Substitutions in a nanobody against a Eubacteriales DNA polymerase domain

The target is a helix-hairpin-helix motif domain-containing DNA polymerase protein from Eubacteriales, and the sequence used here may be just one domain of it.

Target sequence: MFPKAHAVAYVMMAWRIAWYKVFYPLEYYCAFFSIRASSFNYDTMCFGKETLENHMKNITMKPKDMQTGRESDTLKDMRIVQEMYARGFEFLPIDLKIAQDVNFQIIDGKIMPALSTIEGLGDKAATAILLATKDGAFLSKDDFKQRTKTSQTVIDKLSEYGILGDIPQSNQLSFI

The site spans helices, strands and loops. It includes the aromatic target residues F47 and Y161, the polar T51 and N54, and charged residues such as D43, K57, E90 and D166.

The binder is a nanobody (VHH), and its starting sequence is the initial reference: EVQLVESGGGLVQAGGSLRLSCVASGIDLSRRPMAWYRQPPGNERDWVATIIAKRTHYADSVKGRFTVSRDNAKNTLYLQMNSLEPEDTATYYCWDYYNRIWGQGTLVTVSS

Predicted starting complex, target first:
Amino acid sequence: MFPKAHAVAYVMMAWRIAWYKVFYPLEYYCAFFSIRASSFNYDTMCFGKETLENHMKNITMKPKDMQTGRESDTLKDMRIVQEMYARGFEFLPIDLKIAQDVNFQIIDGKIMPALSTIEGLGDKAATAILLATKDGAFLSKDDFKQRTKTSQTVIDKLSEYGILGDIPQSNQLSFI
Amino acid sequence: EVQLVESGGGLVQAGGSLRLSCVASGIDLSRRPMAWYRQPPGNERDWVATIIAKRTHYADSVKGRFTVSRDNAKNTLYLQMNSLEPEDTATYYCWDYYNRIWGQGTLVTVSS
């Protein structure tokens, strides 16, 4: 049972969050996804409202007792993303030169997701990519793999999402 | 410079078929999340389909009639449209999610 002072603090905090959501929506969503969202996924959530709603439909078409706990948690975060899209806000694609490891960012009135939102890329691996990016541009996918120690599965996903751009597979094309 | 060019639009009878093409230059389409959108005359742009790697998603209004695919050798995205209805009349655009660019569009007119 919470003390009376703690109950008042929770109510005041809830009102401040609701106020912030109304008047500073980008900041609200950016902070929520960075700190509160437990199951945010780049692939399912960041390619527009319609792609998101297709994923949500695939989950909600199941009876609730047939949904996994992960699906149920992801659906909660998806509903917040759906609200964000309905209010006219958008994500930017992850740009390796700019993206942070675990924090979402506001850039030009849009939200760039964190690297850790990539499926299979944990917080430690996201930090490794961030640090390697600061040491210089990647010359190839092999260079990326060597410098970041990232699994081939994750490299393939980054490539499929366009995040690695058009860099070659290897450093075979030498420069002077 | 990234450029997308749609083609394959035209006039078709209801129940007919068309295949739209989106040719990309300056990017490798095989490695890009891509979409098709359409803008009916006098209306806002509506989502049609999305392709991410091997996964495809369709608007309910076109599901089962439209198929998105790509030909990596030709760096081309396709939209195969079957069982066309007058409601499918629109200018069709391809969209590159990463570069956030549209093509110029191709007009499809479906007559009853």
């Amino acid at each position: 049972m919470f003390p009376k002072a703690h109950a008042v603090a929770y109510v005041m905090m809830a009102w401040r969050i609701a106020w912030y959501k109304v008047f500073y929506p980008l900041e609200y969503y950016c902070a929520f996804f960075s700190i509160r969202a437990s199951s945010f996924n780049y692939d399912t959530m960041c390619f527009g409202k319609e792609t998101l709603e297709n994923h949500m439909k695939n989950i909600t078409m199941k009876p609730k007792d047939m949904q996994t706990g992960r699906e149920s948690d992801t659906l909660k975060d998806m509903r917040i993303v759906q609200e964000m899209y309905a209010r006219g806000f958008e994500f930017l694609p992850i740009d390796l030169k700019i993206a942070q490891d675990v924090n979402f960012q506001i850039i030009d009135g849009k939200i760039m997701p964190a690297l850790s939102t990539i499926e299979g890329l944990g917080d430690k691996a996201a930090t490794a990519i961030l640090l390697a990016t600061k040491d210089g541009a990647f010359l190839s996918k092999d260079d990326f793999k060597q410098r970041t120690k990232t699994s081939q599965t994750v490299i393939d996903k980054l490539s499929e999402y366009g995040i690695l751009g058009d860099i070659p597979q290897s450093n075979q094309l030498s420069f002077i | 410079e990234v450029q997308l060019v749609e083609s394959g639009g035209g006039l078709v009878q209801a129940g007919g078929s068309l295949r739209l093409s989106c040719v990309a230059s300056g990017i490798d389409l095989s490695r890009r999340p891509m979409a098709w959108y359409r803008q009916p005359p006098g209306n806002e742009r509506d989502w049609v389909a999305t392709i991410i790697a091997k996964r495809t998603h369709y608007a309910d209004s076109v599901k089962g009639r439209f198929t998105v695919s790509r030909d990596n050798a030709k760096n081309t995205l396709y939209l195969q449209m079957n069982s066309l209805e007058p409601e499918d009349t629109a200018t069709y655009y391809c969209w590159d999610y990463y570069n956030r660019i549209w093509g110029q569009g191709t007009l499809v007119t479906v007559s009853s």

Residues are numbered sequentially along each chain, not by an antibody scheme. All structures here, and every gain, loss or lack of change, are computational estimates rather than measurements.

If R100->E is applied to the binder, binding is predicted to go down sharply. In the reference, this CDR3 arginine forms a salt bridge with target E90 and rests against target K110 despite their shared charge. The mutant has no reliable modelled pose. Glutamate might seem a good partner for K110, but repulsion from E90 and the lost bridge probably matter more.

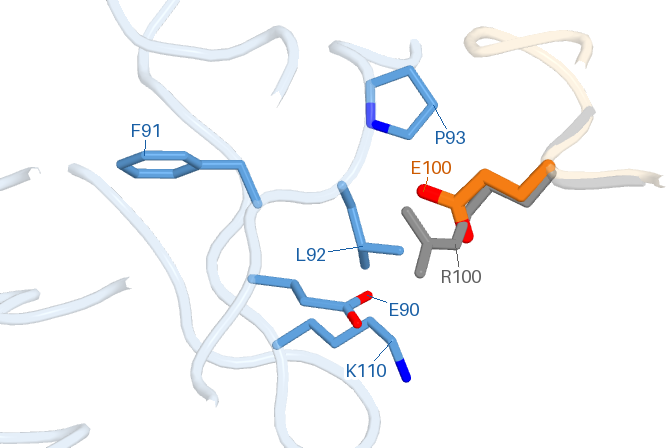
R100->E laid onto the reference pose near target E90 and K110, with the old side chain gray, the new one orange and target residues blue. Only one of the repeated predictions is pictured each time, with dashes for its possible hydrogen bonds; only those that persist from model to model count as bonds in the text.

Should R100->K be made, recognition of the target is expected to deteriorate. Lysine keeps the positive charge, yet this mutant cannot be placed with confidence either. The bridge to target E90 may depend on arginine's longer reach and its broad, hydrogen-bonding guanidinium group. R100 stays.

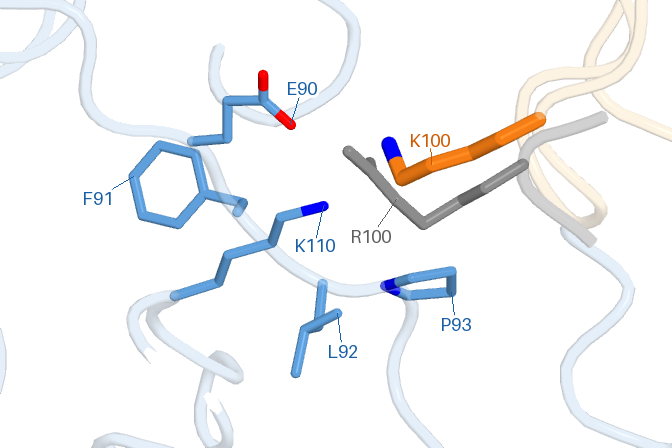
R100->K beside target E90, P93 and K110.

Y98->S has essentially no effect on predicted binding. The CDR3 tyrosine lies against target P93 and G162, whereas serine only grazes them and target Y161. Elsewhere, binder H57 gains a hydrogen bond to target H55. Either the ring contributes little or that bond offsets its loss, and the reference is unchanged.

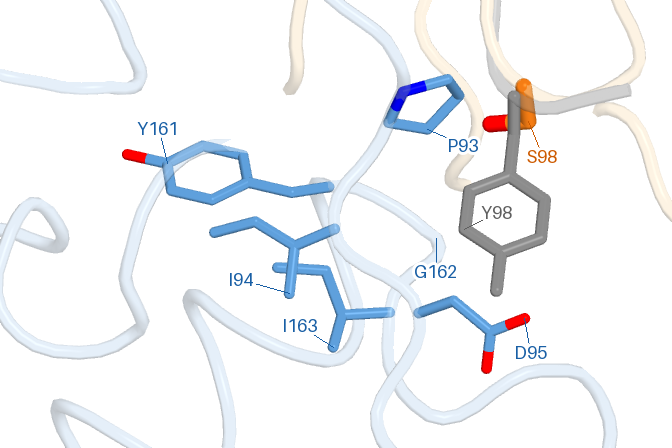
Y98->S among target P93, Y161 and G162.

For the R31->Y mutant, computed affinity relative to the reference falls. In CDR1, R31 hydrogen-bonds to target S159 and makes a backbone-to-backbone bond with target G162, while sitting near the like charge of target K141. Tyrosine removes that charge conflict but leaves the pose uncertain. A stiff ring may suit this polar spot less well than a flexible arginine, which is retained.

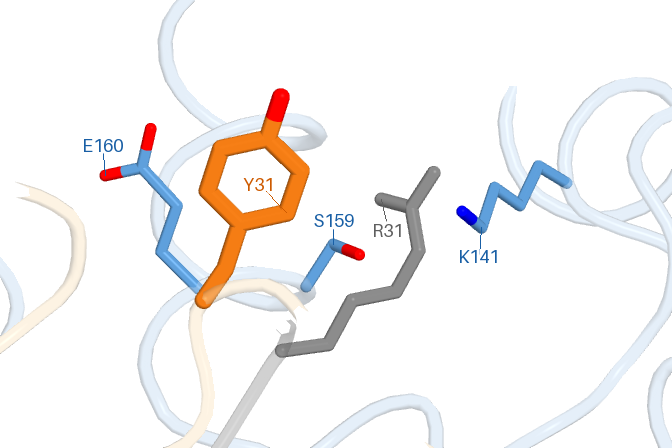
R31->Y laid onto the reference pose near target K141, S159 and E160.

Following Y58->W, the binder is predicted to bind more strongly. The CDR2 tyrosine hardly reaches target N54, while the tryptophan mutant hydrogen-bonds to it through the binder's backbone. Since the indole does not make this bond, it may act indirectly by adjusting how CDR2 sits. This mutant becomes the reference.

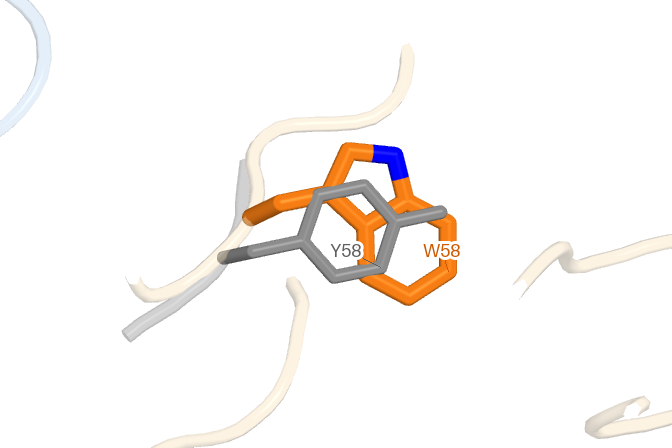
Y58->W, with no target residue close enough to be drawn.

If Y98->V is applied, binding is expected to stay flat. Valine gives up the ring's packing against target P93 and G162 and only brushes them and Y161. Binder W47 and H57 also lose contacts with target N54, and binder T50 loses its hydrogen bond to target T51. The contacts do not explain why these losses cost so little. Y98 is kept.

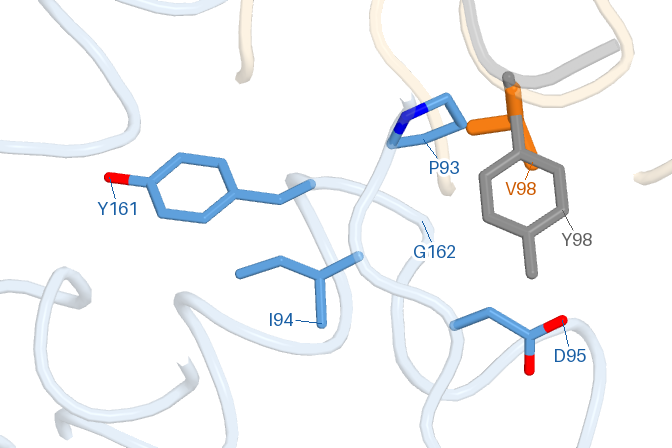
Y98->V near target P93, Y161 and G162.

Should Y98->P be made, predicted recognition deteriorates badly. The tyrosine's contacts with target P93 and G162 give way to a complex with no dependable pose. Serine and valine are tolerated here, so the missing ring is an unlikely cause. More probably, proline distorts CDR3 by restricting the backbone and removing its amide hydrogen.

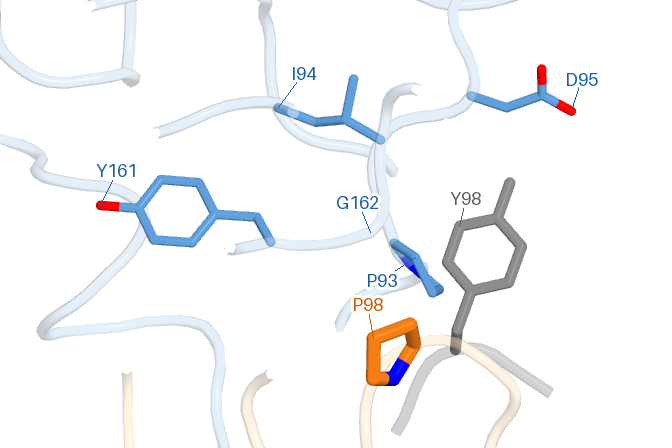
Y98->P beside target P93, I94 and G162.

Y97->F greatly improves predicted binding. This CDR3 tyrosine leans on target F47 and hydrogen-bonds to its backbone. Phenylalanine keeps the packing without the bond, and the backbone bond from binder W58 to target N54 disappears too. A hydroxyl is costly to strip of water, so a plain ring may suit this hydrophobic spot better, although the contacts alone do not account for the gain. F97 joins W58 in the reference.

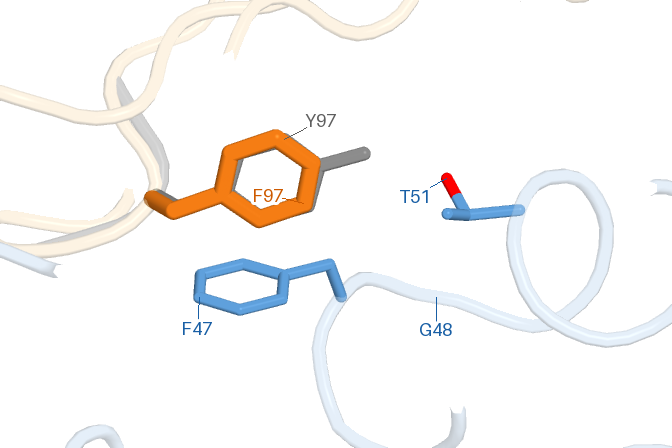
Y97->F beside target F47, G48 and T51.

For the I27->F mutant, modelled affinity rises. Both side chains at this CDR1 position make only glancing contact with target D166, so the interface offers no clear explanation. The larger ring might steady the loop that carries binder R31 and R32, the latter salt-bridged to D166. F27 is carried forward.

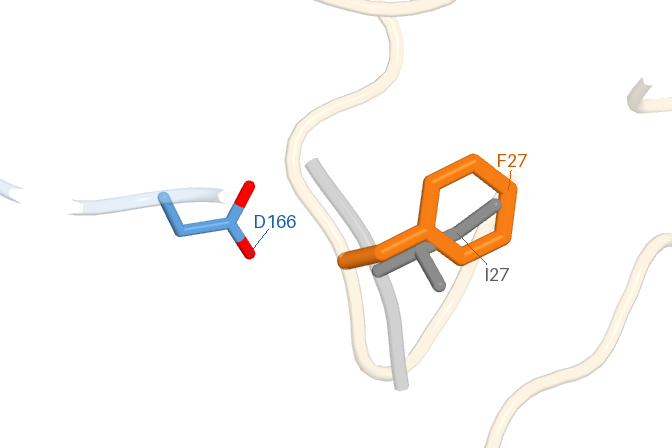
I27->F near target D166.

Following F97->S, the binder is expected to bind much more weakly. Serine cannot replace the ring that covers target F47, and no convincing pose emerges. Taken with the tyrosine result, this suggests that position 97 needs nonpolar bulk and is poorly served by a hydroxyl. F97 remains.

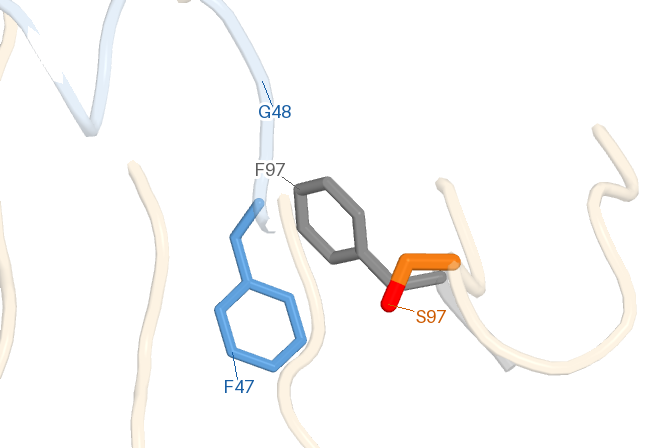
F97->S laid onto the reference pose beside target F47 and G48.

If R55->V is applied, computed binding goes down. The CDR2 arginine forms a salt bridge with target D43, whereas the short, uncharged valine makes no lasting contact with the target. Binder R31 also loses a hydrogen bond to the backbone of target I167. The missing charge pair is the likeliest cause, and R55 is retained.

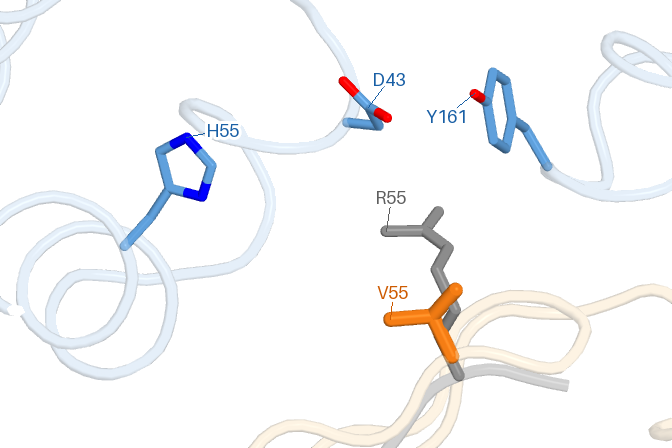
R55->V near target D43, H55 and Y161.

Should A53->G be made, recognition is predicted to improve. The CDR2 alanine presses against target E160, which glycine scarcely reaches, and binder H57 stops packing against target T51. Less contact is not an obvious route to a gain, but removing the methyl may relieve crowding by the carboxylate or let the loop turn more easily. G53 enters the reference alongside F27, W58 and F97.

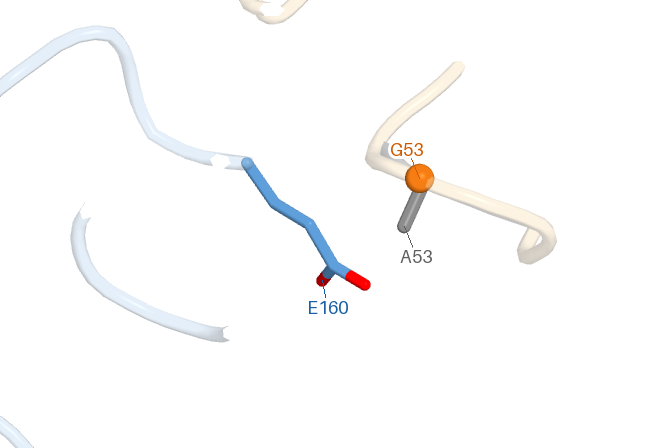
A53->G next to target E160.

Y98->N leaves predicted binding about where it is. In the current reference, the tyrosine contacts target P93, G162 and I163 and hydrogen-bonds to the backbone of target I94. Asparagine keeps the G162 contact and bonds instead to the backbone of target Y161, while binder R31 loses its packing against target D166. One polar contact may stand in for the other. The substitution is not adopted.

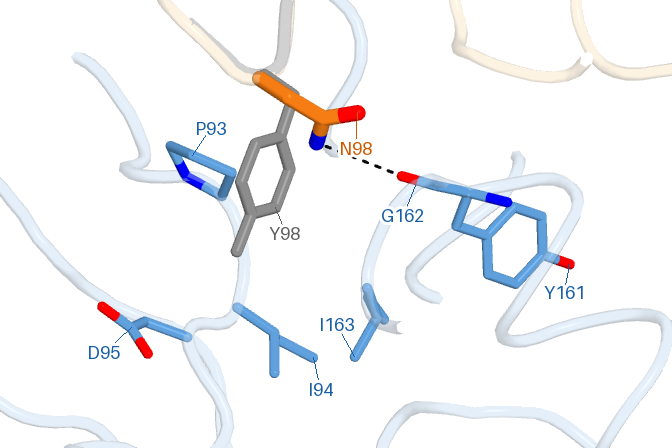
Y98->N among target P93, I94, Y161 and G162.

For Y98->V, now made on this newer reference, computed affinity stays level. Valine again just skims target P93, Y161 and G162, giving up the tyrosine's packing and its bond to target I94. A neutral result in both backgrounds suggests that the tyrosine matters less than its contacts imply. The reference keeps Y98.

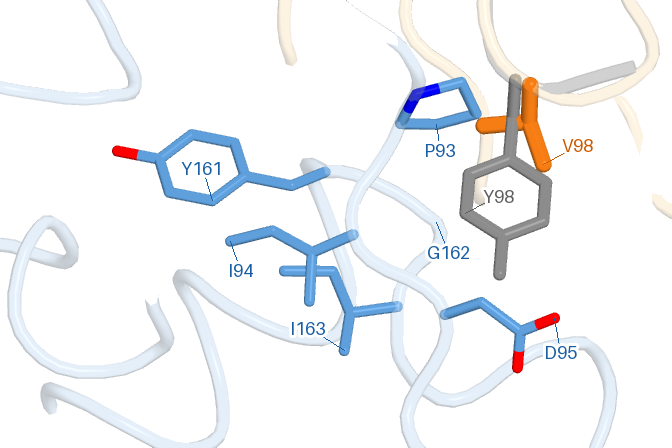
Y98->V near target P93, I94, G162 and I163.

Following T50->S, the binder is predicted to bind more weakly. This CDR2 threonine both hydrogen-bonds to target T51 and nestles against it. Serine has the hydroxyl but keeps only a faint contact, and a new salt bridge from binder K54 to target E160 does not make up the difference. The threonine methyl probably fills space and holds the hydroxyl in position, so T50 stays.

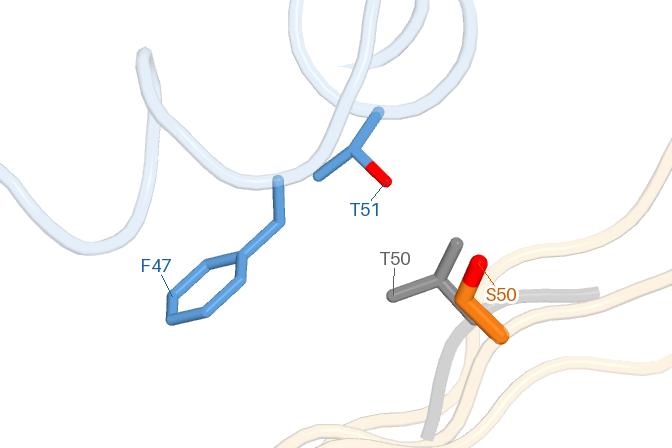
T50->S beside target F47 and T51.

If I52->F is applied, binding is expected to go down steeply. Like the CDR2 isoleucine, phenylalanine sits against target F47 and Y161. However, binder T50 loses its packing against target T51, and binder H57 loses its hydrogen bond to target N54. The ring may be too large for this space, pushing its neighbours off the target helix. I52 is kept.

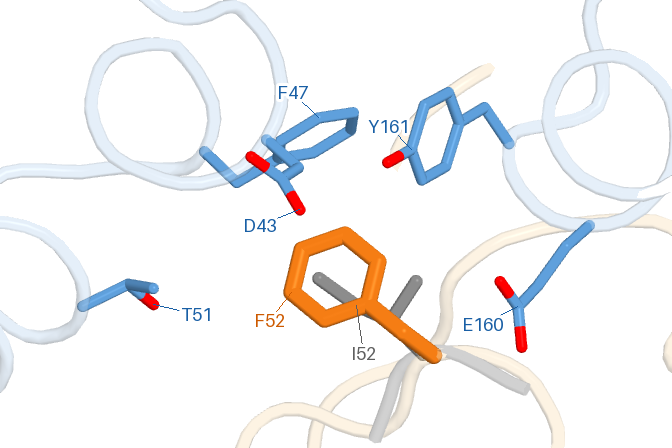
I52->F among target F47, T51 and Y161.

The best design overall carries I27->F/A53->G/Y58->W/Y97->F. It is predicted to bind far better than the starting nanobody, and its interface is modelled with confidence.

Final sequence: EVQLVESGGGLVQAGGSLRLSCVASGFDLSRRPMAWYRQPPGNERDWVATIIGKRTHWADSVKGRFTVSRDNAKNTLYLQMNSLEPEDTATYYCWDFYNRIWGQGTLVTVSS

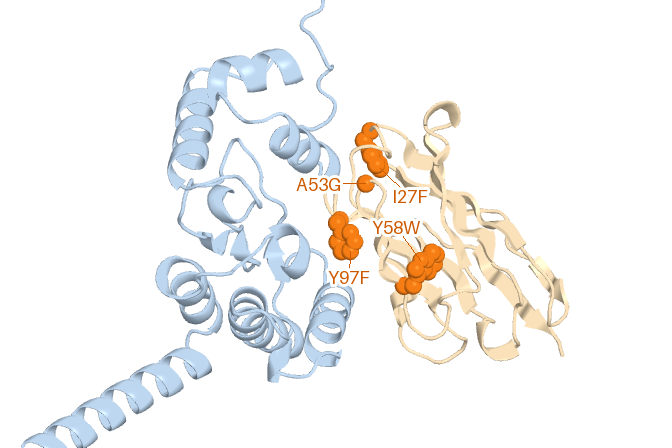
The whole final complex, with the target pale blue, the binder pale orange and the side chains that differ from the start as orange spheres.

The predictions favor a well-fitted hydrophobic centre on target F47 and Y161, made by binder P33, I52 and F97. Position 97 does best with phenylalanine, ahead of tyrosine and far ahead of serine, while position 52 prefers isoleucine to an aromatic ring. Next to them, binder position 50 favors threonine against target T51.

Around that centre, the predictions favor arginine at binder position 100 for target E90, at 55 for target D43, and at 31 near target G162 and D166. The final model also pairs binder R32 with target D166, binder D60 with target K57, and binder Y37, W47 and H57 with the target helix bearing E50, N54 and H55, though no substitution tests these. Binder F27, G53 and W58 are favored despite little direct contact, possibly through loop shape. Position 98 accepts tyrosine, serine, valine or asparagine. The changes to avoid most are proline at 98, an acid at 100, a small polar residue at 97 and a bulky ring at 52.